Designing a minibinder against an SRPBCC family protein

How can a binder cover a surface that is both greasy and charged? The site considered here, on an SRPBCC family protein from Micrococcales, places aromatic and aliphatic side chains beside several arginines. Burying nonpolar groups is generally favorable, whereas taking water away from a charge carries a cost. All structures and outcomes below were computed rather than measured, so every effect on binding is a prediction.

Target sequence: MKIRNTHRRHLAATTGEVDTLLDGLGSNTDALWPRHLWFPMRLDRQVAAGAKGGHGPVRYRCTARARGCVVFEFDTILGSPHWHGEHRFVVHPRPIGSVLVHELELEVPLPQYMQWIFLVGPLHDAVLEDLLDRADGVAAARWSLWVRLLRRALPAVRARRPINS

Starting minibinder, 86 residues: MPPTLKEQLLRALVKLLENRDDFAKNYRYYRENARIEDEAREELGNGRMDRFLTKLERVAEEYMRAKASGDWSRFRAAVAEALEGD

Co-folded model of the target and the binder:
Amino acid sequence: MKIRNTHRRHLAATTGEVDTLLDGLGSNTDALWPRHLWFPMRLDRQVAAGAKGGHGPVRYRCTARARGCVVFEFDTILGSPHWHGEHRFVVHPRPIGSVLVHELELEVPLPQYMQWIFLVGPLHDAVLEDLLDRADGVAAARWSLWVRLLRRALPAVRARRPINS
Amino acid sequence: MPPTLKEQLLRALVKLLENRDDFAKNYRYYRENARIEDEAREELGNGRMDRFLTKLERVAEEYMRAKASGDWSRFRAAVAEALEGD
């Protein structure tokens, strides 16, 4: 079963500014991942080929880092290795600002495809739209009822208690 | 009189909770709910819709508590509150 998923946003930020945000992914200074709403992304080192980590039940490794581009290959989701594929951030220049794109491509068996439809996909969509809202400087998640119920049933996907800032 | 969008969403939530262990029915209700949610958000506006969804989260919480305890009085109150208006 093939899964293809894309989220995009036109930003006032330049490609260079977005590239700086991408450098911070998975760190204590991450200004892109919506860690105020969702379990933080953590990497074992600064984002570069070979960096490993994930967020909550999703584990992956960075396979490429170039100007305006970060590629991750999935290791496991919900403890299962049957999620074959990648996700990536790509930023494209525009005459004004930039477009930040997140792309996900997976090949999965039927059980994982059903988990995508019900659980993984809805949560992924909500995380990515919150990420893009943060990059865009806009307020307030507009989660569906299904996502709201999943967040209540699965507290592990939610933000950890904030450290004093 | 046809049910309001709020009543349709509340009904869909209850059916989803009643069938939470049946994967195929949950998938159907999830898809139907998403369509109704978009229509309700357009009609109510974001603020009223988000307050309504918060009330529906409470309905779901009271359903699970009532299912475990056998006491449905708080669930019925949560349902009434959700349909009451702003």

The binder faced the site with three helices. Each step made one or two replacements in the template, meaning the best design up to that point.

1. Tyr30→Ile/Glu37→Trp changed two residues in binder helix 2. Tyr30 had rested against target Trp146, while Glu37 had contacted target Ser144 and Leu145 and hydrogen-bonded to the Leu145 backbone. The variant was a far poorer predicted binder. It could not be placed reliably on the target. Loss of the aromatic contact, loss of the hydrogen bond or the bulk of tryptophan could each have been responsible.

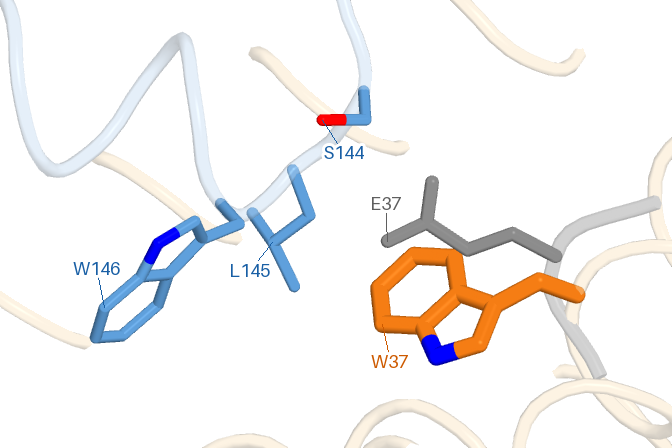
Glu37→Trp, overlaid on the earlier design's pose near target Ser144, Leu145 and Trp146, with the old side chain gray, the new one orange and target residues blue. Each close-up shows one of several predicted models, with close polar atoms joined by dashes; a bond that most other predictions lack is treated as absent in the text.

2. Leu53→Lys altered a helix 3 residue that had lain against target Leu145 and Arg148. Predicted affinity decreased sharply, and no dependable bound arrangement emerged. Lysine probably brought two penalties, putting a charge against a nonpolar leucine and a positive group beside an arginine.

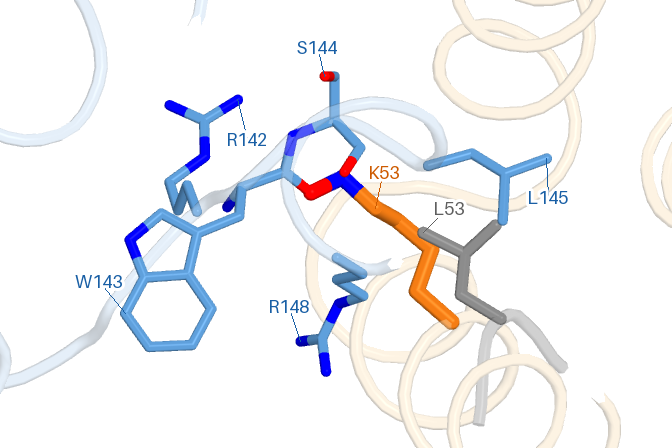
Leu53→Lys with target Arg142, Trp143, Ser144, Leu145 and Arg148.

3. Tyr30→Arg replaced only the helix 2 ring that had touched target Trp146. This design badly underperformed in silico, and its position on the target was uncertain. Although arginine can stack on aromatic rings, its charge was probably too costly to bury in such a hydrophobic patch.

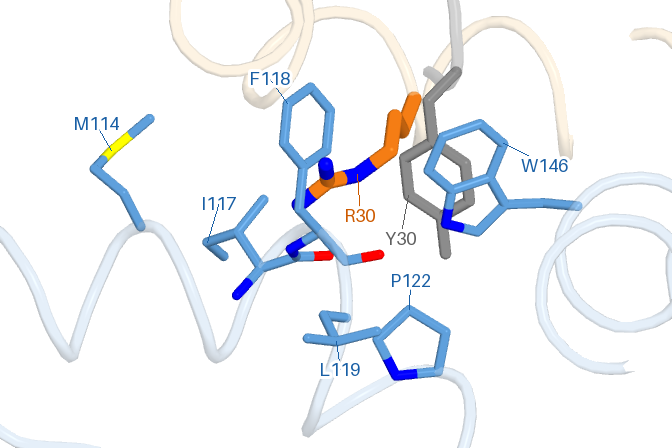
Tyr30→Arg, overlaid on the earlier pose, with target Met114, Ile117, Phe118, Leu119, Pro122 and Trp146.

4. Glu57→Lys reversed a charge in helix 3, where the glutamate had lain against target Arg148 and Arg152 and formed salt bridges with both. The replacement was predicted to be severely damaging. No convincing complex was obtained, most likely because attraction to the arginines had become repulsion.

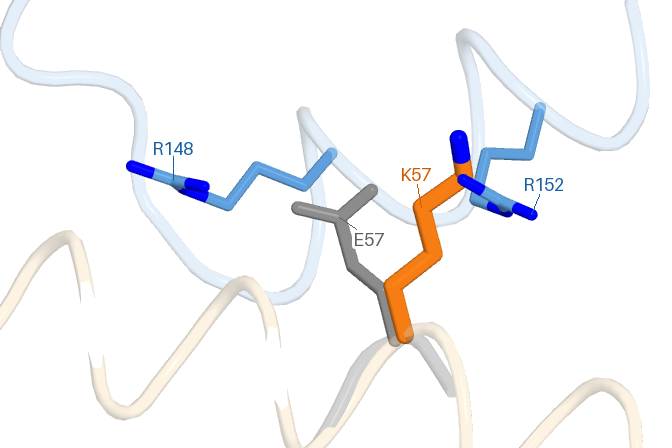
Glu57→Lys, overlaid on the earlier pose, with target Arg148 and Arg152.

5. Leu16→Asp changed the helix 1 residue that had leaned on target Trp146. Predicted affinity fell steeply, leaving no trustworthy model of the new contacts. Aspartate is short and strongly hydrated, so it presumably made a poor substitute for hydrocarbon against the indole ring.

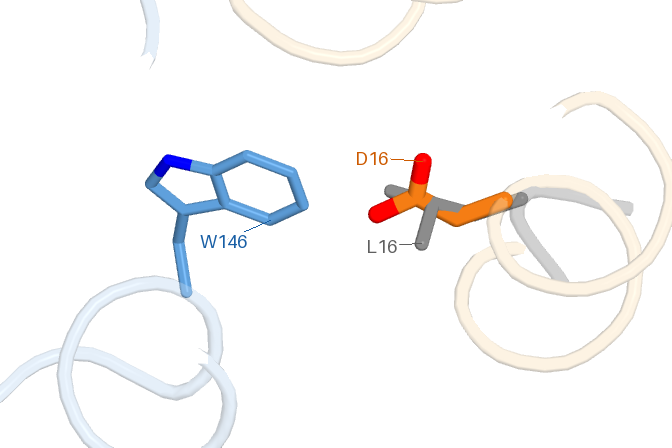
Leu16→Asp, overlaid on the earlier pose, with target Trp146.

6. Leu16→Pro/Phe23→Trp involved helices 1 and 2. Leu16 had contacted target Trp146, and Phe23 had covered target Met114 and Phe118. The pair gave a much poorer predicted binder, with no well-defined binding mode. Proline, which lacks a backbone amide hydrogen, may have disrupted helix 1, and tryptophan may have been too large, but their effects could not be separated.

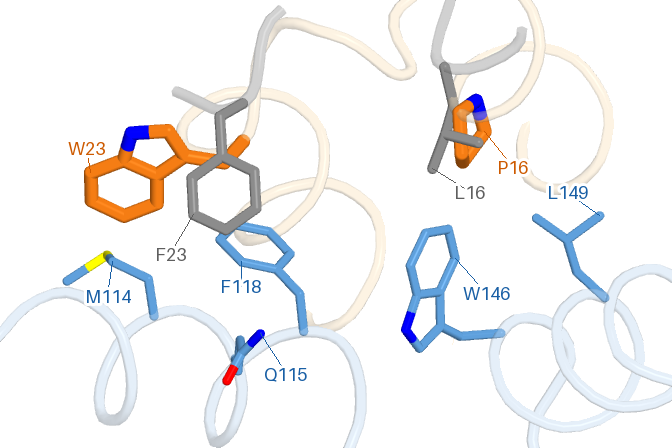
Leu16→Pro/Phe23→Trp with target Met114, Gln115, Phe118, Trp146 and Leu149.

7. Asn26→Val replaced a polar amide in helix 2 that had sat against target Phe118. The modelled interface improved greatly, and this variant became the template. Valine made only glancing contact with target Phe118 and Trp146, so extra packing hardly explained the gain. More plausibly, it avoided the cost of dehydrating an amide beside aromatic rings while occupying a similar space.

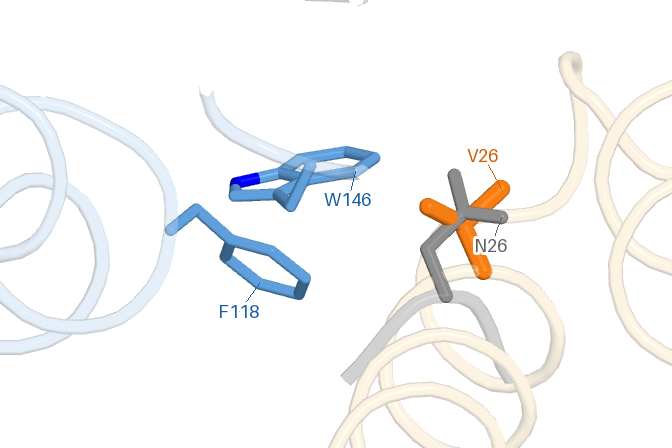
Asn26→Val with target Phe118 and Trp146.

8. Leu53→Trp/Thr54→Tyr enlarged two neighbors in helix 3. Leu53 had touched target Leu145 and Arg148, and Thr54 had hydrogen-bonded to that arginine. The variant underperformed the new template in silico by a wide margin, and its placement was unreliable. The rings may have crowded the interface or cost the hydrogen bond, though neither replacement could be blamed individually.

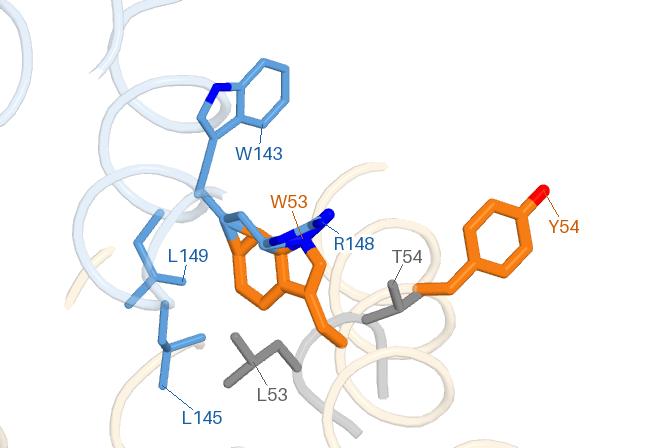
Leu53→Trp/Thr54→Tyr with target Trp143, Leu145, Arg148 and Leu149.

9. Ala40→Leu/Glu61→Arg combined changes in helices 2 and 3. Ala40 had made no consistent target contact, whereas Glu61 had rested on target Arg152 and formed a salt bridge with it. The modelled interface deteriorated. Leu40 found no steady partner, Arg61 put a positive charge near Arg152, and binder Glu57 lost its packing against that same arginine. Charge repulsion was the likely cause.

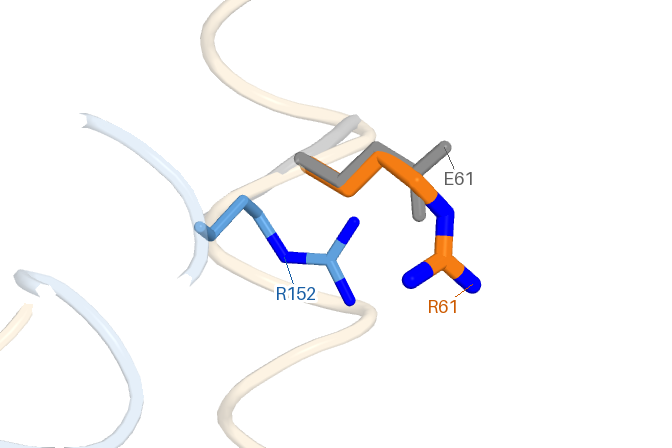
Glu61→Arg, one of the paired replacements, with target Arg152.

10. Glu61→Arg was made alone, again exchanging the helix 3 glutamate that had paired with target Arg152. Predicted affinity decreased greatly. Like charges again lay close together, and binder Glu57 again lost its packing on Arg152, so the reversal was enough to do the damage. The milder loss in step 9 suggested some compensation by Leu40, which the contacts did not explain.

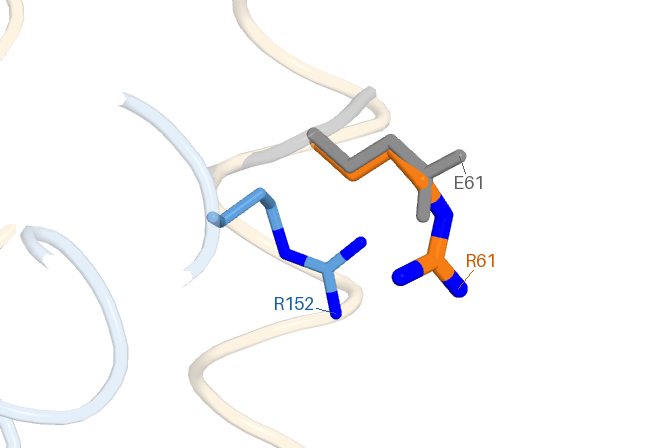
Glu61→Arg alone, with target Arg152.

11. Tyr30→Met/Arg41→Tyr changed two helix 2 residues. In the template, Tyr30 had contacted target Phe118 and Trp146 and hydrogen-bonded to the backbone of target Ile117, while Arg41 had stood near the like charge of target Arg142. The variant was a better predicted binder and became the template. Met30 kept both aromatic partners without the hydrogen bond, and Tyr41 lay against Arg142 and hydrogen-bonded to the backbone of target Trp143. Elsewhere, binder Val26 settled against Phe118 and binder Glu42 gained a salt bridge with Arg142. Relief of repulsion and the flexible fit of methionine were both plausible contributors, but neither was tested alone.

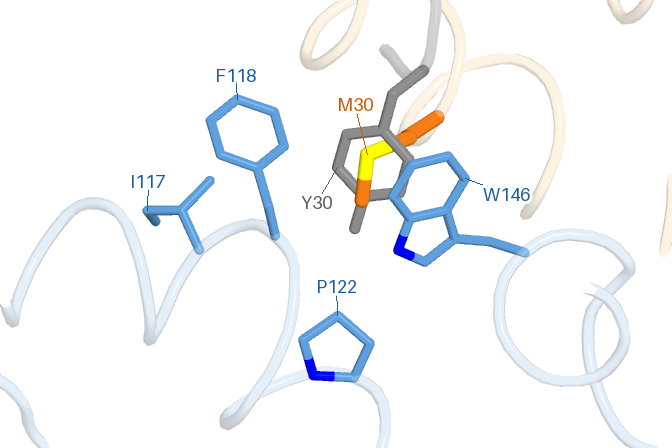
Tyr30→Met with target Ile117, Phe118, Pro122 and Trp146.

12. Asn46→Pro replaced a helix 3 residue that had touched and hydrogen-bonded to target Arg142. It was predicted to be tolerated, with essentially no change, and the template was kept. Pro46 had no persistent target contact. Binder Tyr41 also lost its hydrogen bond to target Trp143, and binder Glu42 its salt bridge to Arg142. These polar links to a target loop may have contributed little overall, perhaps because water could substitute for them.

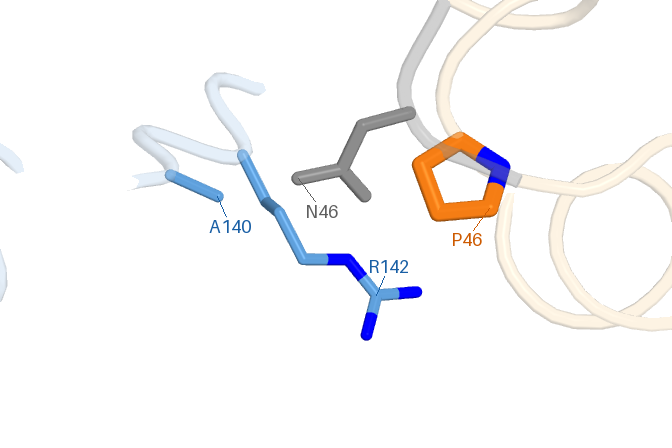
Asn46→Pro with target Ala140 and Arg142.

13. Leu13→Val shortened a helix 1 side chain that had met target Leu145. The modelled interface deteriorated severely. Valine still reached Leu145, so the contacts alone did not explain the loss. A shorter, beta-branched residue may have filled the space less well or destabilized the binder's helix.

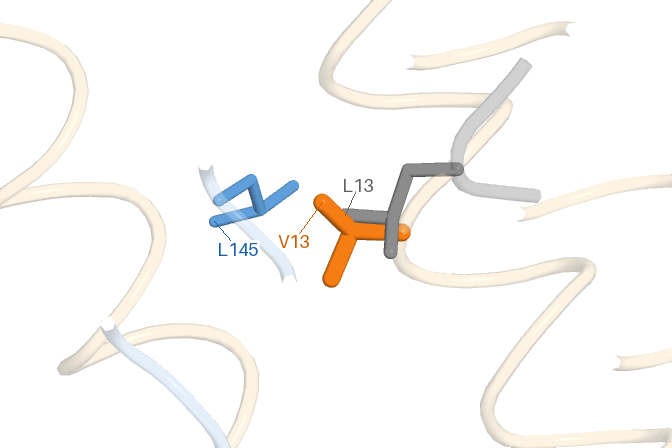
Leu13→Val with target Leu145.

14. Tyr41→Asp put an acid in helix 2, where the tyrosine had lain along target Arg142 and hydrogen-bonded to the backbone of target Trp143. The change was predicted to be highly damaging, and the bound geometry was left unresolved. An opposite charge near Arg142 was apparently not enough. Aspartate probably lacked the reach and packing surface of tyrosine, features that the original arginine partly shared.

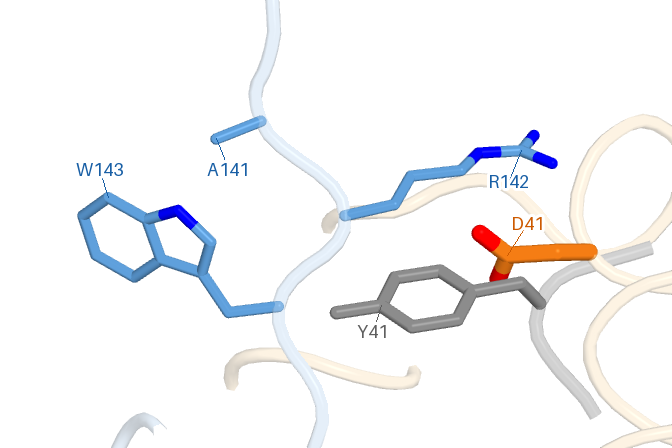
Tyr41→Asp, overlaid on the earlier pose, with target Ala141, Arg142 and Trp143.

15. Val26→Phe enlarged the helix 2 residue that had nestled against target Phe118 and Trp146. The result was a far poorer predicted binder. Phenylalanine touched the same partners, so no missing contact accounted for the drop. Together with step 7, this suggested a space that suited a compact nonpolar group and accepted a ring only with strain.

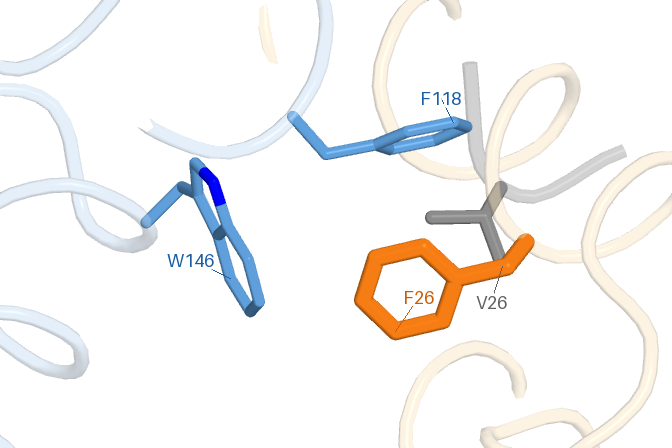
Val26→Phe with target Phe118 and Trp146.

16. Asn33→Met changed a helix 2 residue that had made no regular contact with the target. The variant outperformed the template in silico and took its place. Methionine only brushed target Leu145, too little to explain the gain with confidence. It may have extended the nonpolar face or steadied the binder, since methionine favors helices more than asparagine does.

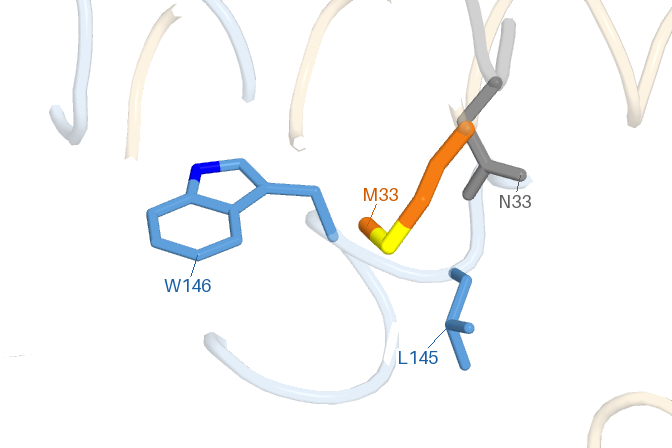
Asn33→Met with target Leu145 and Trp146.

The best design came from step 16 and carried Asn26→Val/Tyr30→Met/Asn33→Met/Arg41→Tyr. It was a far better predicted binder than the starting design, and its interface was modelled with confidence.

Final sequence: MPPTLKEQLLRALVKLLENRDDFAKVYRYMREMARIEDEAYEELGNGRMDRFLTKLERVAEEYMRAKASGDWSRFRAAVAEALEGD

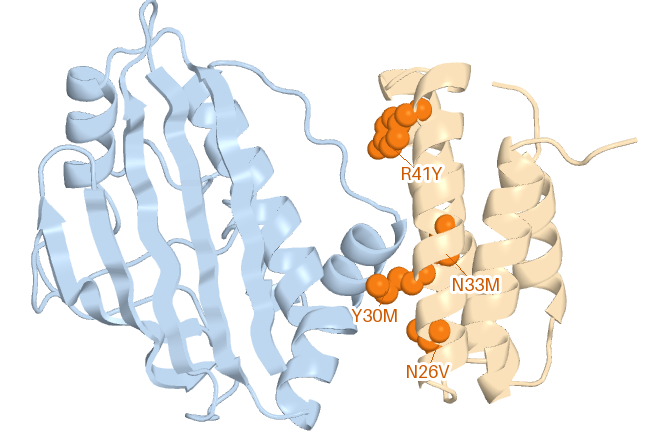
The whole final complex, with the target pale blue, the binder pale orange and the side chains that differ from the start as orange spheres.

Over the hydrophobic part of this target, the predictions favored nonpolar side chains of closely matched size. Binder Leu13, Leu53 and Leu56 surrounded target Leu145, while binder Leu16, Val26 and Met30 met target Trp146. Val26 and Met30 also joined binder Phe23 and Tyr27 around target Phe118. Position 26 did best with a small hydrophobic residue, position 13 with leucine over valine, and position 33 with methionine over asparagine. Tyr27 and Leu56 were never varied, so their roles rested on contacts alone.

Opposite target Arg148 and Arg152, the predictions favored acids at binder positions 57 and 61, accompanied in the model by a salt bridge from Asp50 and a hydrogen bond from Thr54. Binder Glu37 and Tyr41 hydrogen-bonded to the target backbone, and beside target Arg142 the neutral ring at position 41 was much preferred to a short acid. The changes to avoid, by these predictions, were positive charges facing the arginines, charged residues at hydrophobic positions 16, 30 and 53, and an aromatic ring at position 26.